Interviewer: One target arginine sits where a binder loop and helix meet, offering packing, a hydrogen bond and a salt bridge at once. It belongs to a nucleotidyltransferase domain-containing protein from Bacillota.

The target sequence is: MEKIIVESITKEFDPYLIALFGSAARGELGEDSDIDIAFLTEKKIDSYQVFLLAQTMGEQLRRPVDLINLDEVSTVFQSQIVSTYRLLYCSDQKKRKLFEILVLKKYAKLNEERQIVLDRIAREGTIYGK

The starting 88-residue minibinder is: MDKETKKKYEELQKILLKKIKNGEELSEDESVLILTLAYYLGATKQEIIKMSRYYGGLLTYEELEKFIKKNEKQIDKFIEDFIKEYLN

Co-folded model of the target and the binder:
């Protein structure tokens, strides 16, 4: 399983990081669980290419594969992944550590800012600037 | 949920999805709205989780559900403000 994942993603996207997240990272794969995979690359890649590779790996692994380009997802989701992922491949530890630090900083700022938004909705039920 | 309200929620959802398709960034309020609309329109937990990965990612599913259950009246008003703003 892990060998197919690393070889497939490396061949197509030249990543510096590949990781499992979700139930796969915890060793809790059920019969119907997706294999949740995240990667990071410096290459500009099309989300359709990511979708196609996920389908190809899903056929090889005989399970649904959910393949995530970590640069393209929300800060909240990035934060959840970096706090719980299990590393499969890393070619540049410095880039990995910098990415993790950046995500933590972005999440701290987001968490502070979203409190204001949620508190206004909860108190007033209004949209901003209205 | 009555049929008229459902239709308005579906129209709002369509507007937000069109913004995303056009590459437009959602505001923070719109990010809360898009997940809230999905919740009220009957999207599954897994569908909402997958949506939050890419857009409307201000809240996790668990945070969203807790927020909605705690603030139902205020959220109804919040959605009505968007209806007035967007559907006029």
């Amino acid at each position: 399983m892990e060998k197919i994942i690393v070889e497939s993603i490396t061949k197509e996207f030249d990543p510096y990081l590949i990781a499992l997240f979700g139930s796969a990272a915890r060793g809790e794969l059920g019969e119907d669980s997706d294999i949740d995979i995240a990667f990071l690359t410096e290459k500009k890649i099309d989300s359709y290419q990511v979708f196609l590779l996920a389908q190809t790996m899903g056929e090889q692994l005989r399970r649904p594969v959910d393949l995530i380009n970590l640069d393209e997802v929300s800060t909240v989701f990035q934060s959840q992944i970096v706090s719980t992922y299990r590393l499969l491949y890393c070619s540049d530890q410095k880039k990995r550590k910098l990415f993790e630090i950046l995500v933590l900083k972005k999440y701290a700022k987001l968490n502070e800012e979203r409190q204001i938004v949620l508190d206004r909705i909860a108190r007033e039920g209004t949209i901003y600037g209205k | 949920m009555d049929k008229e309200t459902k239709k308005k929620y579906e129209e709002l959802q369509k507007i937000l999805l069109k913004k995303i398709k056009n590459g437009e960034e959602l505001s923070e309020d719109e990010s809360v709205l898009i997940l809230t609309l999905a919740y009220y329109l009957g999207a599954t937990k897994q569908e909402i989780i997958k949506m939050s990965r890419y857009y409307g990612g201000l809240l996790t599913y668990e945070e969203l559900e807790k927020f909605i259950k705690k603030n139902e009246k205020q959220i109804d008003k919040f959605i009505e403000d968007f209806i007035k703003e967007y559907l006029n």

Designer: That is Arg114. All structures and outcomes here are computed predictions, with nothing measured in a lab.

Interviewer: Binder Ser52, in helix 3, makes a backbone hydrogen bond to target Ser74. What does Ser52Val do?

Designer: It ranks lower than the start, with no reliable pose. Branched valine may suit this helix poorly.

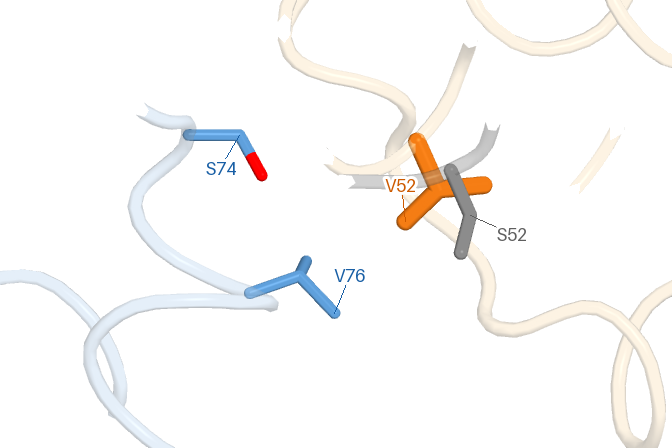
Ser52Val near target Ser74 and Val76, with the old side chain gray, the new one orange and target residues blue. Here and below, any dashes link polar atoms that lie close in one sampled model; the text follows the consensus of the predictions, so the two can differ.

Interviewer: Leu58Lys changes a loop residue that rests against target Leu110 and Arg114, its backbone hydrogen-bonding to the latter.

Designer: That is expected to hurt, and the binder's placement becomes uncertain. A positive charge probably fits badly between leucine and arginine.

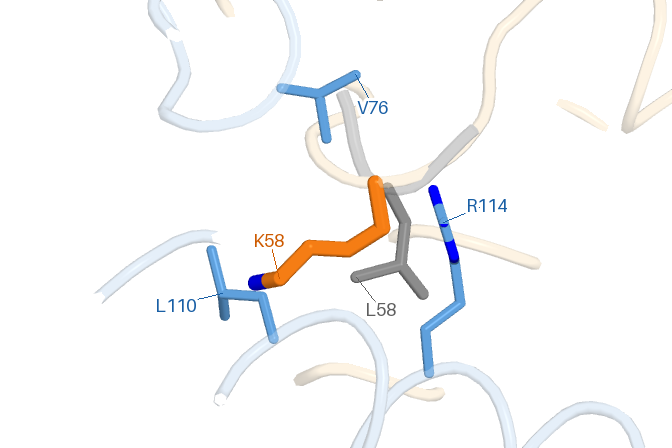
Leu58Lys with target Val76, Leu110 and Arg114.

Interviewer: In the same loop, Thr60 only grazes target Val76 and Gln80. What about Thr60Tyr?

Designer: It is predicted to diminish binding. No dependable pose shows why, though the ring may lack room.

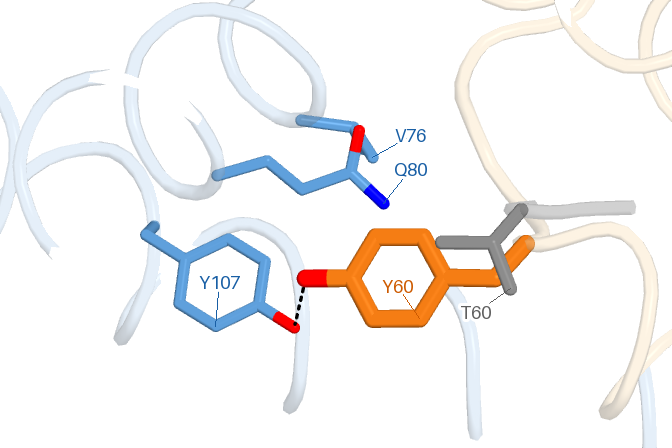
Thr60Tyr with target Val76, Gln80 and Tyr107.

Interviewer: Binder Arg53, in helix 3, forms a salt bridge with target Asp66, shares a backbone hydrogen bond with Ser74 and lies against Phe77. And Arg53Val?

Designer: The variant ranks lower and has no clear docking position. Valine presumably lacks both the reach and the charge for Asp66.

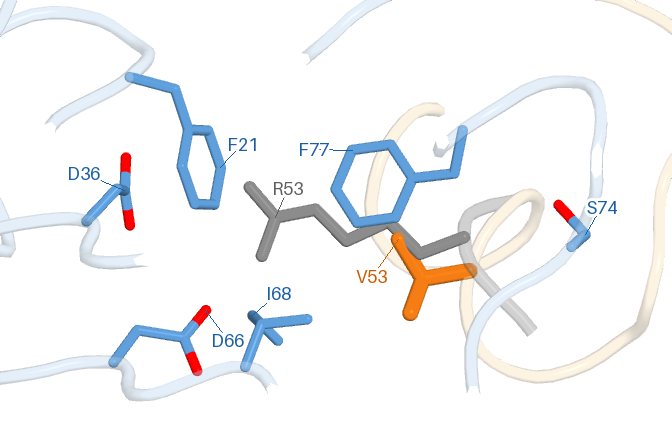
Arg53Val with target Asp66, Ser74 and Phe77.

Interviewer: Arg53Phe/Leu58Tyr puts rings at the positions facing target Phe77 and Leu110.

Designer: It is expected to be a weaker binder, with an unsettled pose. Phenylalanine cannot form the salt bridge, but either mutation could be responsible.

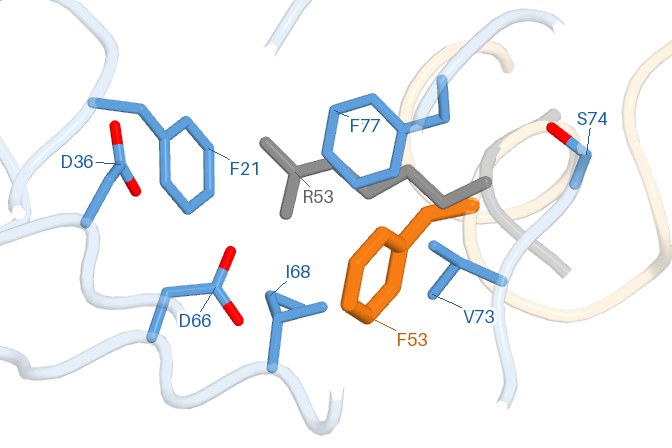
Arg53Phe, overlaid on the earlier design's pose, with target Asp66, Ser74 and Phe77.

Interviewer: Binder Phe67, in helix 4, covers target Leu118 and Ile121. How does Phe67Ala fare?

Designer: It ranks lower, without a trustworthy pose. A methyl group probably leaves that hydrophobic patch underfilled.

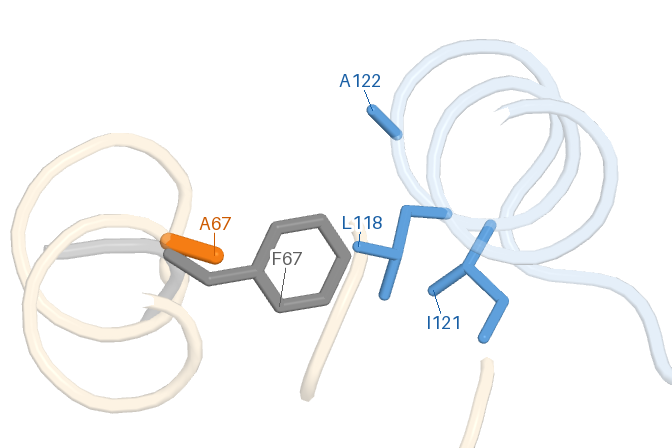
Phe67Ala, overlaid on the earlier design's pose, with target Leu118, Ile121 and Ala122.

Interviewer: Arg53His/Glu85Gln changes the salt-bridge partners of target Asp66 and Lys130, respectively.

Designer: The pair is expected to hurt, and its contacts are uncertain. Losing either charge pairing might contribute.

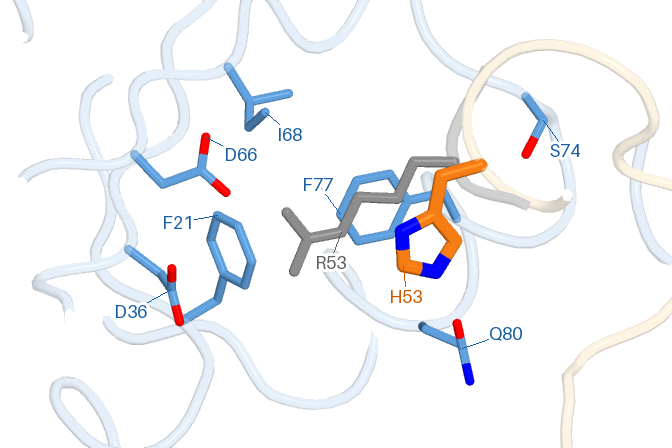
Arg53His with target Asp66, Ser74 and Phe77.

Interviewer: What about Arg53Lys, with a positive charge opposite target Asp66?

Designer: It also ranks below the start, with no convincing pose. Charge alone seems insufficient, so arginine's length and flat, hydrogen-bonding tip may matter.

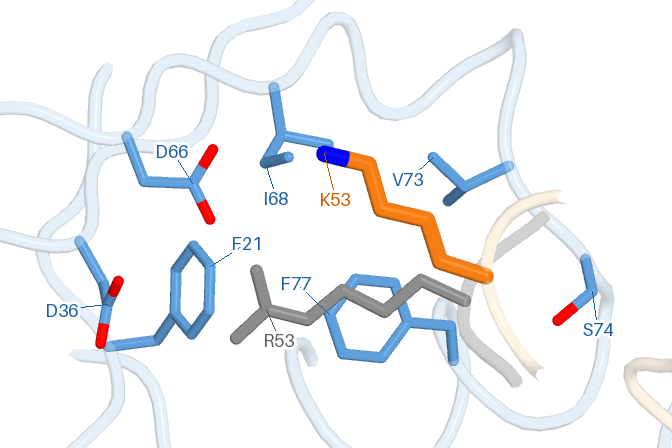
Arg53Lys with target Asp66, Ser74 and Phe77.

Interviewer: Asp81Glu lengthens a helix 4 residue that contacts target Ile127.

Designer: This is predicted to boost binding, and it becomes the working design. Glu81 only brushes target Gly125 and Ile127, which doesn't explain the gain. Elsewhere, binder Thr60 now meets target Gln80, and binder Gln74 hydrogen-bonds to target Arg123's backbone, suggesting an indirect effect.

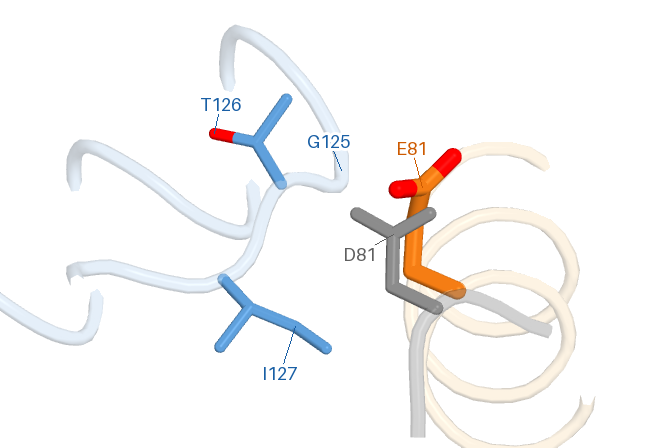
Asp81Glu with target Gly125, Thr126 and Ile127.

Interviewer: On that background, Arg53Leu replaces the partner of target Asp66 and Phe77.

Designer: It ranks far lower than the working design and cannot be placed reliably. Hydrophobic bulk apparently cannot substitute for arginine.

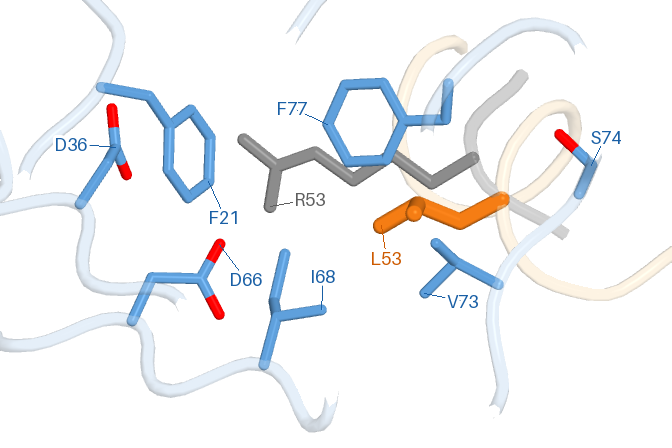
Arg53Leu with target Asp66, Ser74 and Phe77.

Interviewer: Binder Phe82, in helix 4, leans on target Ile127. What does Phe82Ile do?

Designer: A much weaker binder is expected, with no dependable pose. Both residues are hydrophobic, so the ring's shape probably matters, either against the target or within the binder's fold.

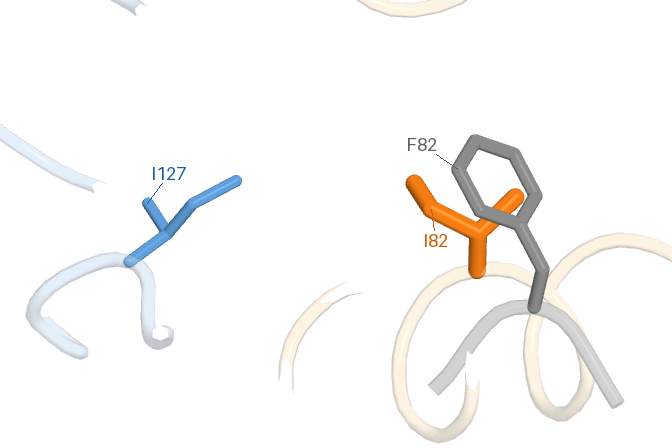
Phe82Ile with target Ile127.

Interviewer: Take Glu28Leu/Gln74Lys. Binder Glu28, in helix 2, touches target Val117 and sits near the like-charged Glu113. Binder Gln74, in helix 4, touches target Ala122 and bonds to Arg123's backbone.

Designer: The variant ranks higher, so both mutations join the working design. Leu28 nestles against target Glu113 and Val117, plausibly relieving repulsion. Lys74 keeps glutamine's contacts and adds packing with target Arg123 and Gly125. Neither can be credited alone. Meanwhile, binder Asp29 and Thr60 lose their packing with target Ile127 and Gln80, respectively.

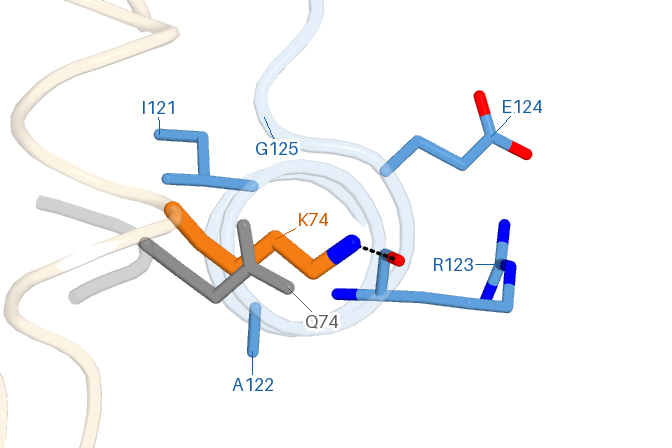
Gln74Lys with target Ala122, Arg123 and Gly125.

Interviewer: Binder Glu63, in helix 4, forms a salt bridge with target Arg114. And Glu63Lys?

Designer: It is predicted to diminish binding sharply. Two positive charges now sit together, and the likely repulsion is not offset by binder Lys74's new contact with target Glu124.

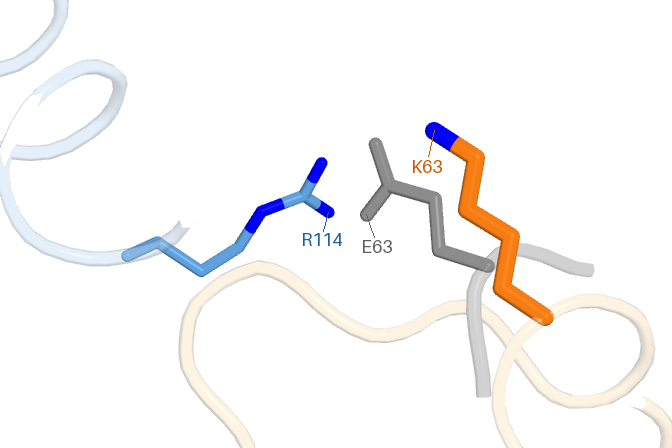
Glu63Lys with target Arg114.

Interviewer: Ser52Ala/Phe82Glu alters the residues meeting target Ser74 and Ile127.

Designer: That ranks lower. Ala52 keeps the backbone bond, but Glu82 finds no consistent partner. Binder Asp29 also loses its bond to target Tyr128's backbone, and binder Glu81 its packing with target Ile127. This points toward the missing ring, although the mutations aren't separated.

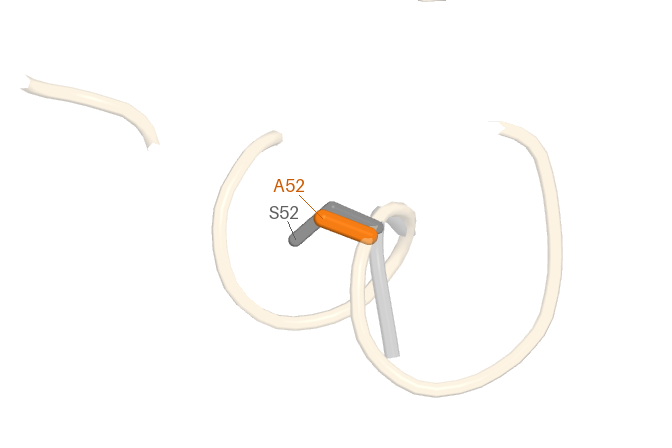
Ser52Ala, with no target residue close enough to be drawn.

Interviewer: Binder Phe78, in helix 4, contacts target Ile121, Gly125 and Ile127, with a backbone hydrogen bond to that glycine. What about Phe78Val?

Designer: It is expected to hurt badly, leaving the pose unresolved. Valine is probably too small to span those residues.

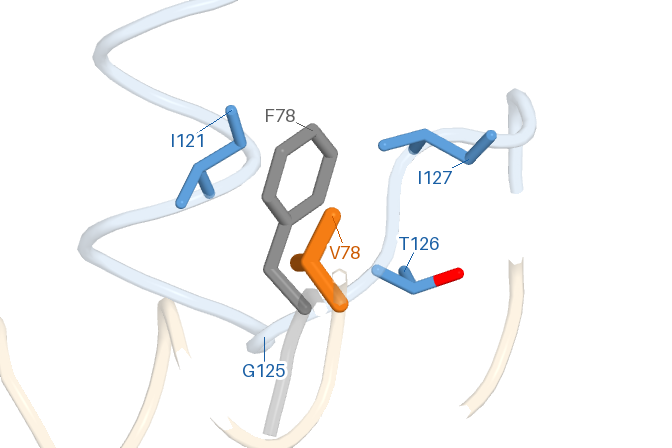
Phe78Val with target Ile121, Gly125 and Ile127.

Interviewer: Leu58Val returns to the loop position against target Leu110 and Arg114.

Designer: This is expected to be a stronger binder and becomes the working design. Val58 keeps the Leu110 contact and the backbone bond to Arg114, but stops packing against that arginine, and binder Val32 loses contact with target Ile121. The contacts don't explain the gain, though a compact hydrophobic residue may suit the loop.

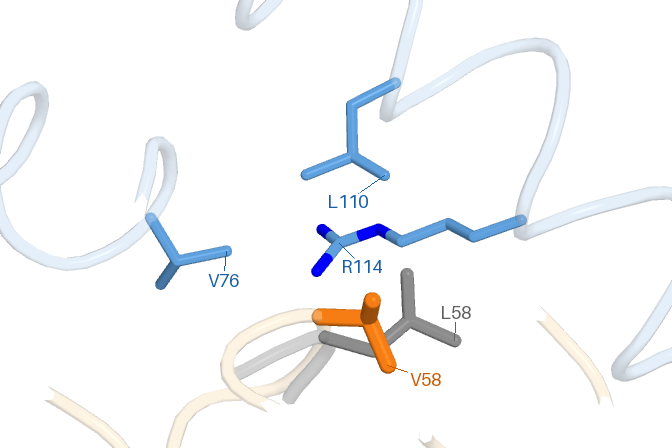
Leu58Val with target Val76, Leu110 and Arg114.

Interviewer: By now, binder Glu85 in helix 4 only skims target Ile127. What does Glu85Leu do?

Designer: It ranks about the same and isn't kept. Leucine does settle against Ile127, but extra packing here seems to add little.

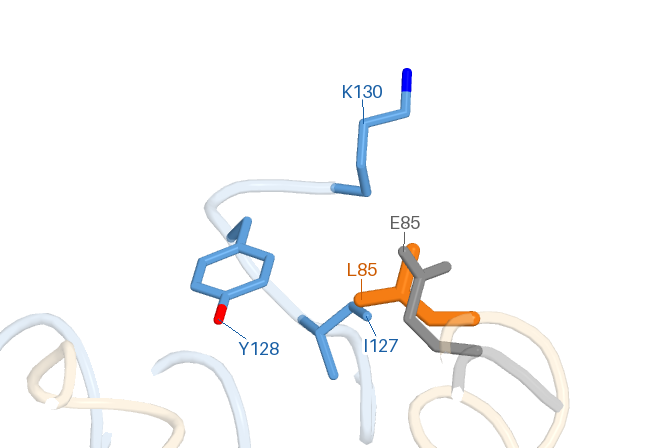
Glu85Leu with target Ile127, Tyr128 and Lys130.

Interviewer: Arg53Asn puts a neutral amide where arginine meets target Asp66, Ser74 and Phe77.

Designer: That is predicted to diminish binding. Asn53 still touches Phe77 and hydrogen-bonds to Ser74, so the missing salt bridge is the likely cost.

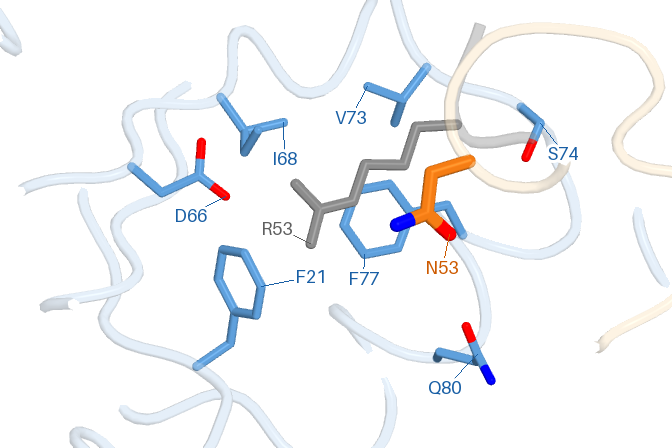
Arg53Asn with target Asp66, Ser74 and Phe77.

Interviewer: Binder Gly57, in the loop, lightly touches target Ser74, Val76 and Leu110. And Gly57Gln?

Designer: It ranks lower, even though Gln57 presses against target Ser74 and binder Val32 regains target Ile121. The loop may need backbone angles that glycine adopts more easily.

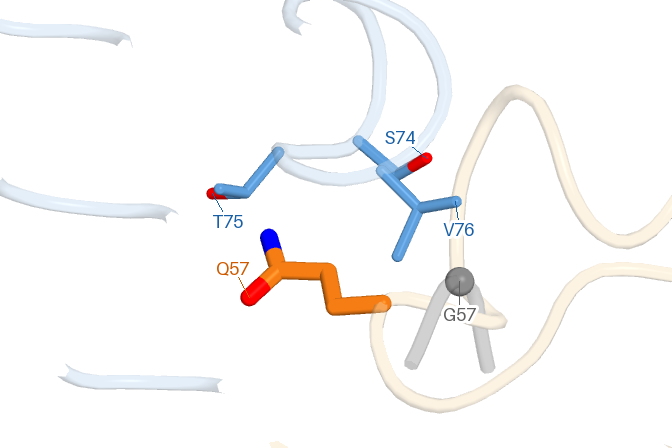
Gly57Gln with target Ser74, Thr75 and Val76.

Interviewer: Which design is best overall?

Designer: The one carrying Glu28Leu/Leu58Val/Gln74Lys/Asp81Glu. It ranks far higher than the start, and its interface is predicted with confidence.

Its sequence is: MDKETKKKYEELQKILLKKIKNGEELSLDESVLILTLAYYLGATKQEIIKMSRYYGGVLTYEELEKFIKKNEKKIDKFIEEFIKEYLN

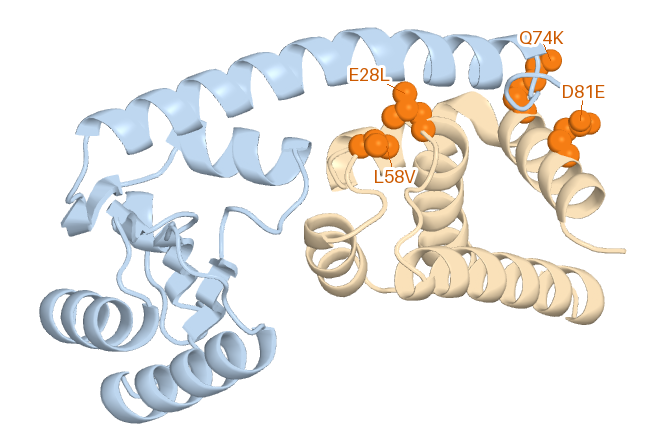
The final complex, with the target pale blue, the binder pale orange and side chains that differ from the start as orange spheres.

Interviewer: What does this target want from a binder?

Designer: The predictions favor two charge pairs: binder Arg53 with target Asp66, and binder Glu63 with target Arg114. Every variant replacing Arg53 ranks lower, even with lysine. They also favor phenylalanines at binder positions 67, 78 and 82, covering target Leu118, Ile121 and Ile127. Binder Asp29 pairs with target Arg120, though no variant tests it.

In the binder's loop, they prefer glycine at 57, valine at 58 and threonine over tyrosine at 60. Glutamate at 81 is expected to help, as is Leu28 together with Lys74. They argue against positive charges facing target Arg114, smaller residues in place of the rings, valine at 52, and assuming that an added contact means a better design.